# Design review: a minibinder against an archaeal NEW3 domain protein

The starting design is an 82-residue minibinder that sets two helices against an archaeal alpha-galactosidase NEW3 domain-containing protein. All structures here are computed, and each reported effect rests on a model's assessment of the interface, not on measurement.

Target sequence, possibly one domain of the protein: MAIFDLFGKKEVPGEGLYVIYTSLHPFRLYSHKSDFVELEVSLQNVYSAELLTSLVVVVPKGIGFEQSVLSQQREIRVGQMKPGEEKRFKIPIWASQRTDRGAYVLRVYAVSHYHDYGHVLNEAKKEVRLRVE

Starting binder: MEYEERIEKSGRFRRRVKRLARRFLEERGLRFSEDEIVFQVKKSGLVERGSATVEELIAMPDEEIVEFIRRYIERNGRERRQ

In silico complex, binder last:
Amino acid sequence: MAIFDLFGKKEVPGEGLYVIYTSLHPFRLYSHKSDFVELEVSLQNVYSAELLTSLVVVVPKGIGFEQSVLSQQREIRVGQMKPGEEKRFKIPIWASQRTDRGAYVLRVYAVSHYHDYGHVLNEAKKEVRLRVE
Amino acid sequence: MEYEERIEKSGRFRRRVKRLARRFLEERGLRFSEDEIVFQVKKSGLVERGSATVEELIAMPDEEIVEFIRRYIERNGRERRQ
């Protein structure tokens, strides 16, 4: 039995454009060494039409998308997503030796666009908690 | 960050359009998906205004937004009569 069936059916058109599932692997990140975790994102277009899509992940200062931890935003230009299409992404989230311990909130956006990526139509947001030890 | 700020402004605009759509539907006893109206109004605003920015869409007065809502519903309400 698919887990999707257990959590009900798709919303009527217009209640949302995307469903975002996330997981961290591993779920802890250690700051006393240069280390990373993988943020896995599953993105599904639940709208009845094709959507021009970008995935944007924003992290707080102190962590980043590479060893230098200088970048706090990453955009992936996904392209056109057909109705019902699901895509998966693995995004490394790094700490440095200077990263403070604590809880960090990652913000994941699925963004639909009109014509080109310069025009935002709608968005879905998911927050992910990452523990840095 | 500029891009995240644009996304957040777009979300605030979407919620504003949703409130206007809800009121429009209630006043007329109509049944439509509010979120579908929001999506279509925003798309139509971008098409009619060309390369409109989020800031230009946000600057629209409520009356103009309601006009987009009315036009969408009239076009699609006729198809759903009966």

Helix 1 lies across the target's strands. Its Tyr3 rests on target Val56, Glu75 and His113, and its Ile7 on target Val56, Tyr109, Val111 and Glu123. Binder Glu4, Glu8 and Arg14 form salt bridges with target Arg107, Lys125 and Glu123, respectively. Helix 2 brings Phe39, Lys42, Lys43, Leu46 and Val47 against the target segment from Tyr114 to Leu121.

Every change is to the binder, and each variant is compared with the parent sequence, the best design up to that point.

## Ile7→Phe + Lys42→Gln

This variant's predicted grip on the target is tighter than before. Phe7 keeps the isoleucine's partners and also reaches target Val120, while Gln42 retains the lysine's hydrogen bonds to the backbone of target Val120 and Leu121. The binder shifts: its Arg14 gains target Leu121 and Asn122, and its Tyr3 trades hydrogen bonds with target Ser54 and His113 for contact with Gln73. The ring may fill the hydrophobic patch better, but neither change is tested alone. Both carry forward.

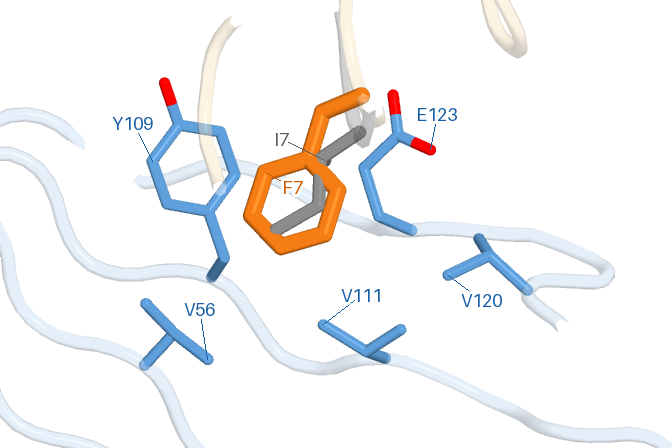
Ile7→Phe, with the old side chain gray, the new one orange, and target Val56, Tyr109, Val111, Val120 and Glu123 blue. Each close-up shows one of several predicted models, with close polar atoms joined by dashes; the text goes by what most predictions agree on, which may be fewer bonds.

## Met1→Ile + Glu4→Gln

Under these changes, the interface is expected to become much weaker. In the parent sequence, Met1 only grazes target Gln73, whereas Glu4 pairs with target Arg107 and hydrogen-bonds to Tyr109. The variant cannot be placed reliably. The lost charge is the likelier cause, though the pair leaves that unproven.

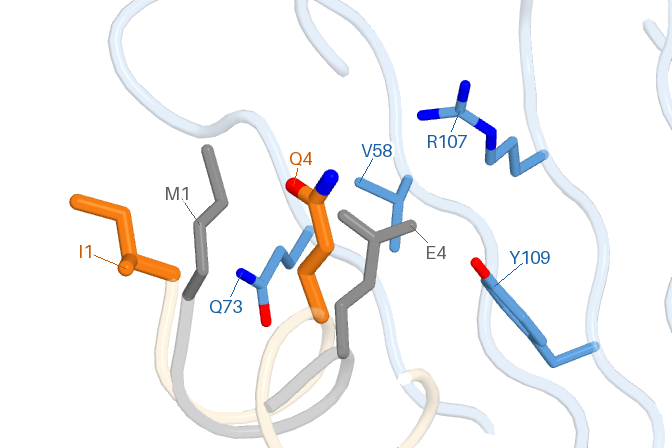
Met1→Ile + Glu4→Gln beside target Val58, Gln73, Arg107 and Tyr109.

## Arg14→Thr

On this prediction, Arg14→Thr would make binding much weaker. The arginine forms a salt bridge with target Glu123, lies against Asn122 and hydrogen-bonds to the Leu121 backbone. Threonine, short and neutral, probably cannot replace these links, and no dependable binding mode emerges.

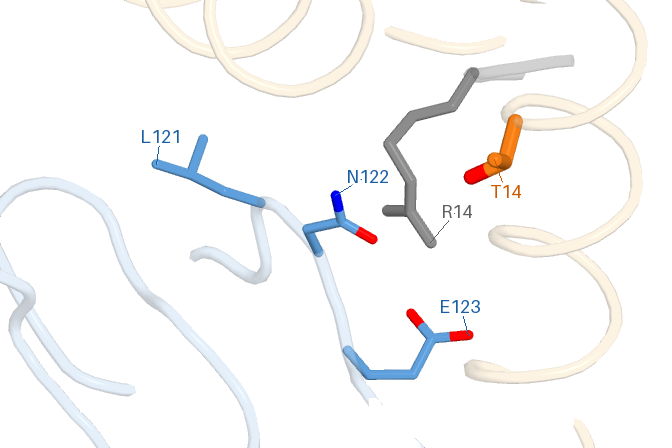
Arg14→Thr beside target Leu121, Asn122 and Glu123.

## Phe7→Tyr + Gln40→Met

The modelled grip of this variant is far looser. Tyrosine adds a hydroxyl to a ring seated among target Val56, Tyr109 and Val111, and methionine removes the amide that hydrogen-bonds to target Tyr47. The resulting complex is uncertain, and either change could contribute.

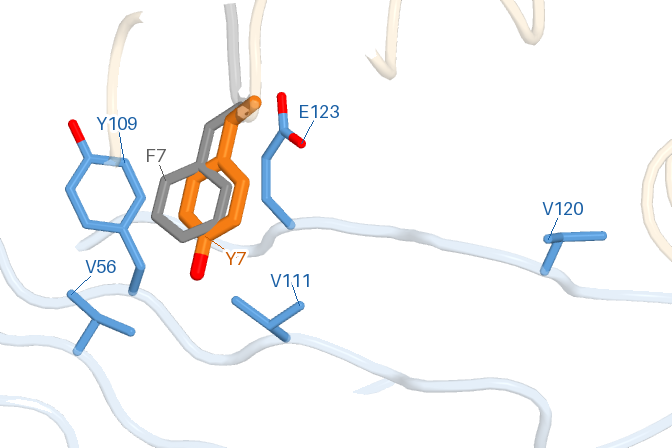
Phe7→Tyr among target Val56, Tyr109, Val111, Val120 and Glu123.

## Arg14→Ile

With Arg14→Ile, the predicted interface becomes much weaker, and the binder's placement is unreliable. Isoleucine's side chain can neither pair with target Glu123 nor hydrogen-bond to the Leu121 backbone. Together with the threonine result, this suggests that the position depends on arginine's reach and charge.

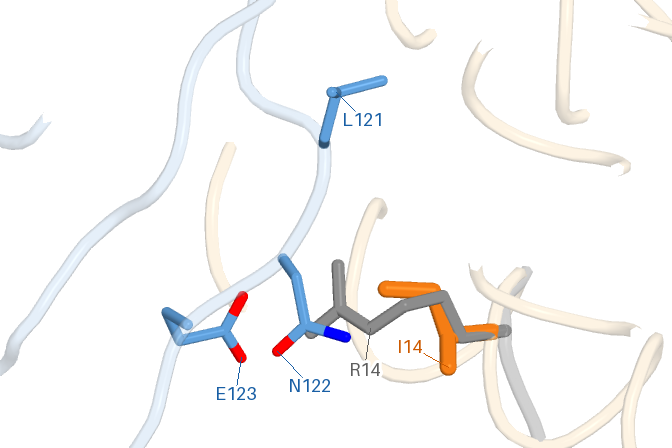
Arg14→Ile, laid onto the parent sequence's pose, near target Leu121, Asn122 and Glu123.

## Phe7→Tyr

Alone, Phe7→Tyr is predicted to weaken binding. No trustworthy structure results, but the added hydroxyl plausibly sits poorly on a largely nonpolar patch. The loss is smaller than with Gln40→Met included, hinting that the methionine carries its own cost.

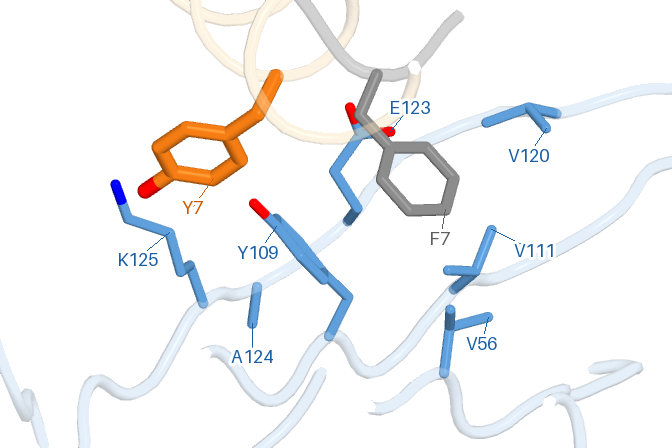
Phe7→Tyr with target Val56, Tyr109, Val111, Val120, Glu123, Ala124 and Lys125.

## Leu46→Tyr

The Leu46→Tyr variant's computed grip is tighter than before. Leucine rests on target Tyr114 and Leu121; tyrosine instead lies against target His119 and hydrogen-bonds to the Val120 backbone. A ring with a polar tip seems to suit this loop, even though binder Gln40 loses its bond to target Tyr47. The change joins the parent sequence.

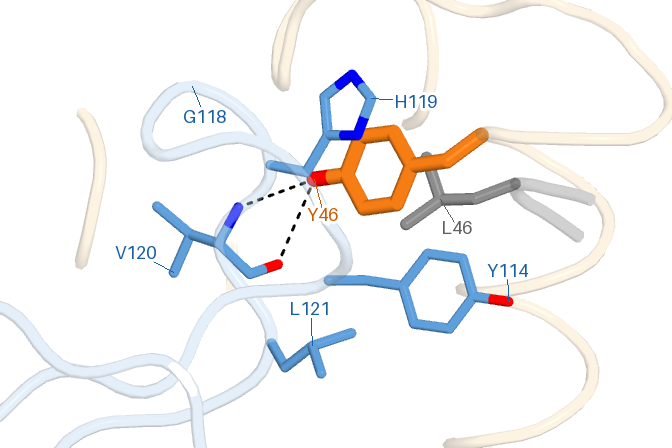
Leu46→Tyr beside target Tyr114 and Gly118 through Leu121.

## Ser51→Glu

Under Ser51→Glu, the interface is expected to weaken sharply. Both side chains, on a binder loop, merely brush target His119, so the contacts do not explain the loss.

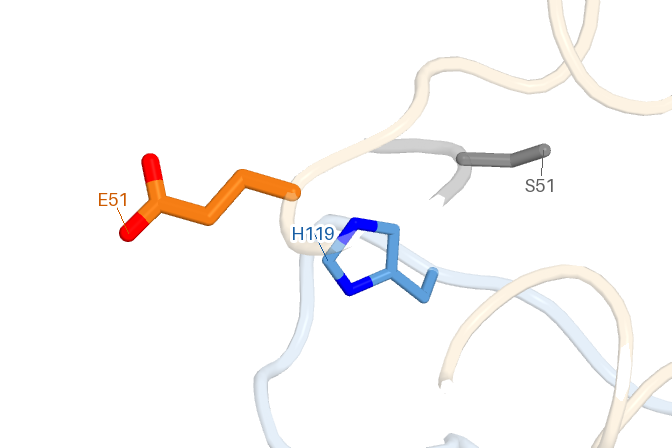
Ser51→Glu near target His119, with the old binder laid onto the new pose.

## Lys43→Arg

On this prediction, Lys43→Arg would make binding weaker. Both residues are positive and both lean on target Tyr114. The broader guanidinium group may fit less well, but the contacts show no difference.

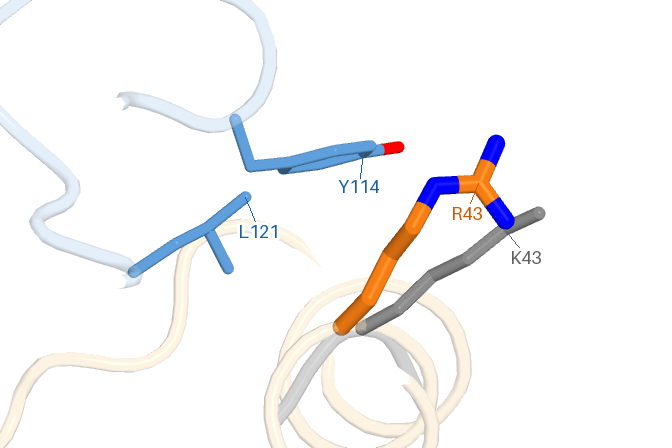
Lys43→Arg near target Tyr114 and Leu121, with the old binder laid onto the new pose.

## Gln42→Glu

This variant's predicted hold is far looser. Glu42 still touches target Leu121 but loses the hydrogen bond to its backbone, and binder Phe7 loses target Val56. Lysine and glutamine both make that bond and can both donate a hydrogen. Charged glutamate cannot, which suggests that the site needs a donor.

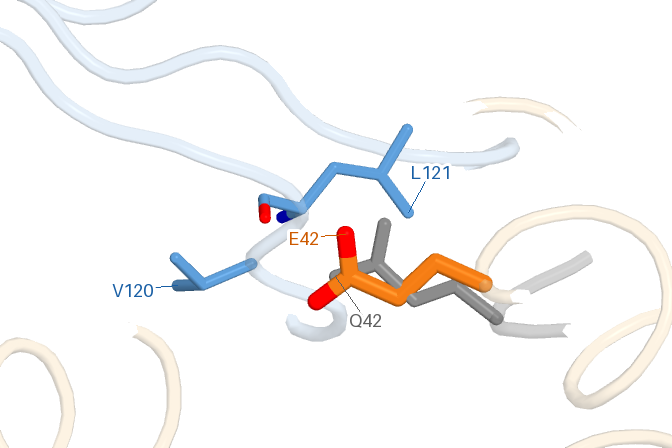
Gln42→Glu beside target Val120 and Leu121.

## Arg6→Phe

With Arg6→Phe, the modelled interface becomes much weaker. The ring lies against target Val120, as the arginine does, so the contacts leave the drop unexplained. A rigid, nonpolar group may be awkward beside this loop.

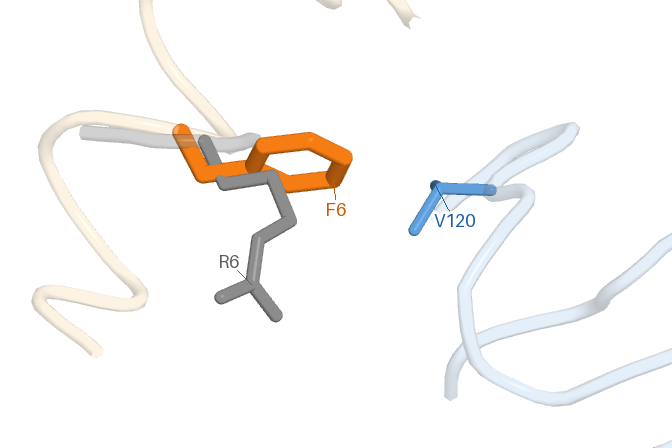
Arg6→Phe beside target Val120.

## Ser10→Gln

Ser10→Gln is predicted to strengthen binding. Serine scarcely reaches target Val120 and Leu121, whereas glutamine rests on Val120 and hydrogen-bonds to its backbone. The binder shifts, and its Tyr46 also settles against that valine. The longer side chain appears to close a gap between helix 1 and the target loop. The change joins the parent sequence.

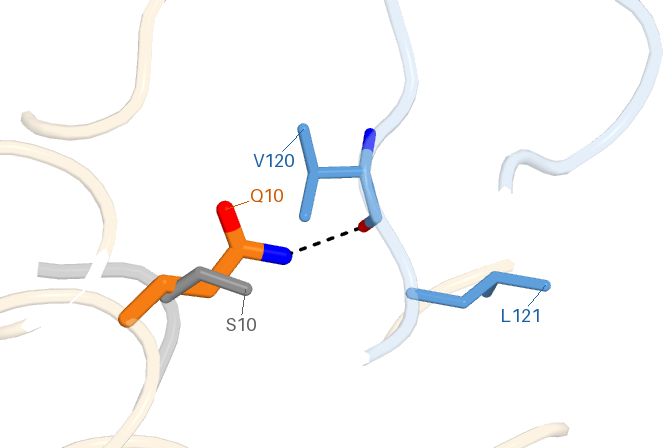
Ser10→Gln beside target Val120 and Leu121.

## Glu2→His + Glu4→Ile

The computed grip of this variant is far looser, and its position on the target is uncertain. Binder Glu2 has only marginal contact with target Gln73, while replacing binder Glu4 removes the carboxylate that engages target Arg107 and Tyr109. Suspicion again falls on position 4, without isolating it.

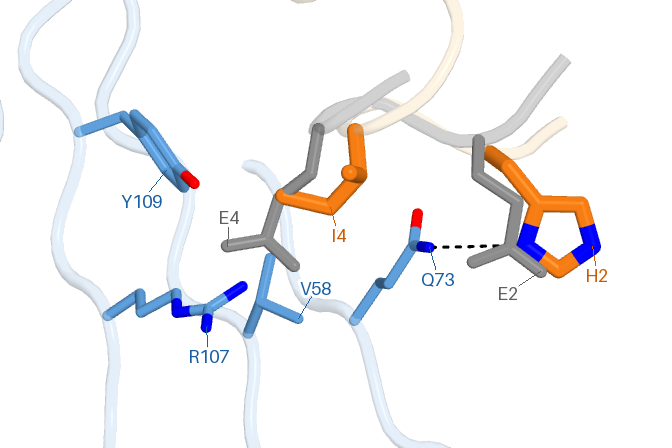
Glu2→His + Glu4→Ile beside target Val58, Gln73, Arg107 and Tyr109.

## Glu4→Asp

Under Glu4→Asp, the interface is expected to become much weaker, with no reliable docked arrangement. Aspartate keeps the charge but is one methylene shorter. Glutamate's length is probably needed to lie over target Val58 while reaching Arg107 and Tyr109.

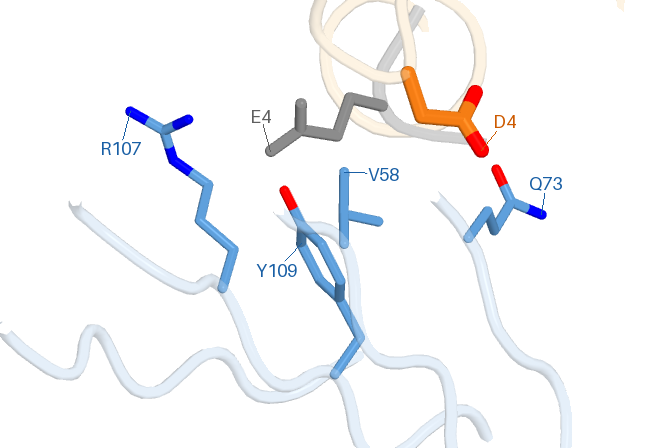
Glu4→Asp beside target Val58, Gln73, Arg107 and Tyr109.

## Arg6→Leu + Ser51→Glu

On this prediction, the pair would make binding much weaker. Leu6 gives up the arginine's hydrogen bond to the target Gly118 backbone and hardly meets target Val120, against which binder Tyr46 also stops packing. Position 51 has no stable contact before or after. Since Ser51→Glu alone is costly in an earlier parent sequence, the leucine cannot be assigned the blame.

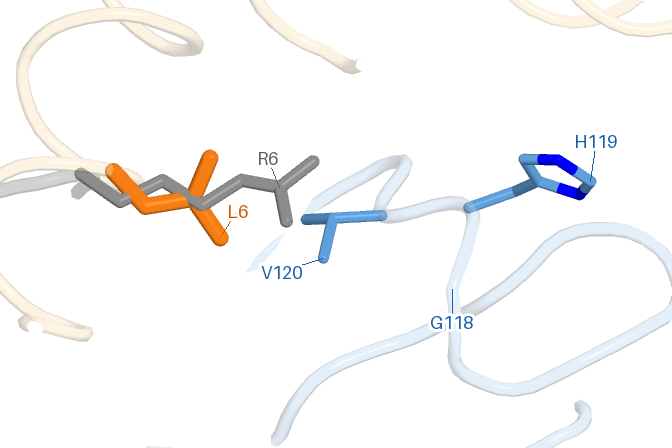
Arg6→Leu beside target Gly118, His119 and Val120.

## Tyr3→Thr

The Tyr3→Thr variant's predicted grip is far looser. Tyrosine spans target Val56, Gln73 and Glu75, hydrogen-bonding to the last. Threonine engages only Gln73, and the binder shifts, bringing its Glu4 against target Arg107. The small side chain probably leaves too much of the strand surface uncovered.

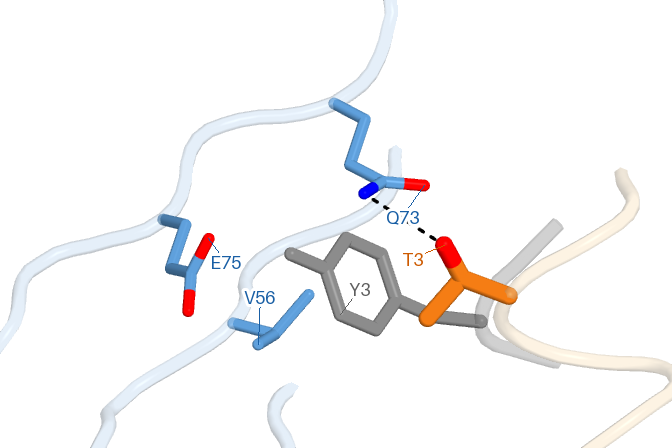
Tyr3→Thr beside target Val56, Gln73 and Glu75.

## Arg6→Thr

With Arg6→Thr, the modelled interface stays about as strong, and the parent sequence is retained. Threonine loses the bond to target Gly118 and only skims Val120, and binder Gln10 no longer packs against that valine. These contacts appear dispensable, so the phenylalanine result more likely reflects the ring than the missing arginine.

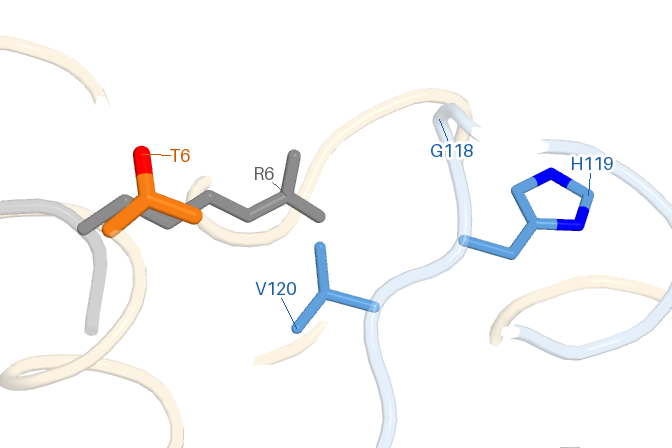
Arg6→Thr beside target Gly118, His119 and Val120.

## Tyr3→His

Tyr3→His is predicted to weaken binding greatly, and the complex is poorly defined. Histidine's smaller, more polar ring may be unable to cover target Val56 while reaching Glu75. Aromatic character alone seems insufficient.

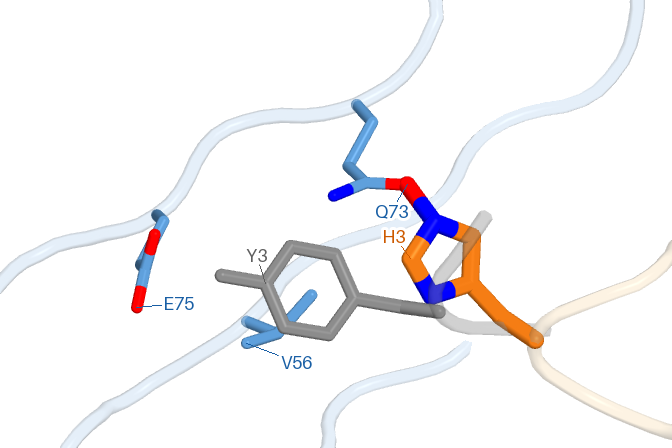
Tyr3→His beside target Val56, Gln73 and Glu75.

## Tyr46→His

This variant's computed hold is far looser. Histidine touches target Tyr114 and His119 but loses both the packing and the backbone bond at Val120. The binder moves, its Asp35 meeting target Pro13 and its Arg14 losing a hydrogen bond to target Asn122. Like leucine, histidine seems unable to supply what tyrosine's far-reaching hydroxyl does.

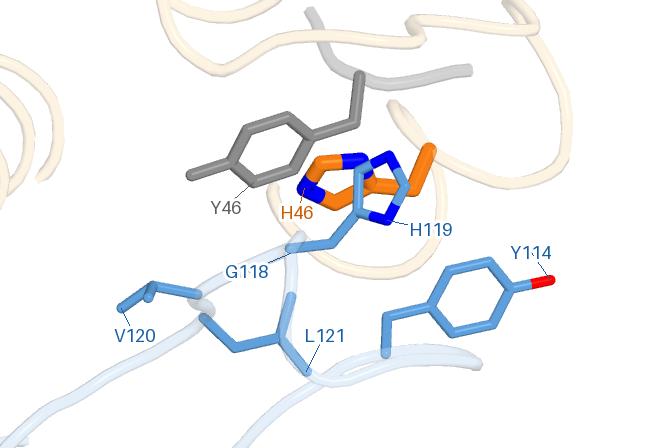
Tyr46→His beside target Tyr114 and Gly118 through Leu121.

## The resulting design and what the target favors

The best design carries Ile7→Phe + Ser10→Gln + Lys42→Gln + Leu46→Tyr. Its predicted interface is confidently placed and far better than the starting one.

Final binder: MEYEERFEKQGRFRRRVKRLARRFLEERGLRFSEDEIVFQVQKSGYVERGSATVEELIAMPDEEIVEFIRRYIERNGRERRQ

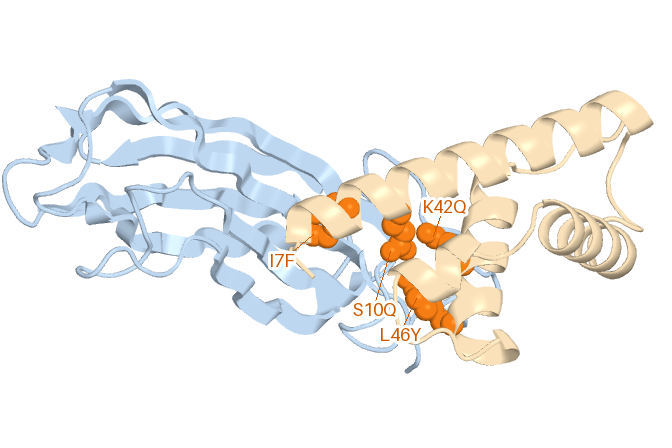
The final complex, with the target pale blue, the binder pale orange and side chains that differ from the start as orange spheres.

On the target's strands, the predictions favor large rings flanked by long charged side chains. Binder Tyr3 covers target Val56, Gln73 and Glu75, and binder Phe7 covers target Tyr109 and Val111. Binder Glu4 and Arg14 pair with target Arg107 and Glu123.

Along target His119 to Leu121, they favor side chains able to hydrogen-bond to the backbone: binder Gln10 and Tyr46 at Val120, and binder Arg14 and Gln42 at Leu121. Binder Phe39, Lys43 and Val47 surround target Tyr114, though Phe39 and Val47 are untested.

The predictions argue against shortening binder Glu4, replacing Arg14 with a short neutral residue, shrinking Tyr3 or Tyr46, or adding a hydroxyl to Phe7. They also disfavor glutamate at 42 or 51, arginine at 43 and phenylalanine at 6, where threonine is tolerated. Even conservative changes can be costly, so reach and hydrogen-bonding role appear to matter alongside charge.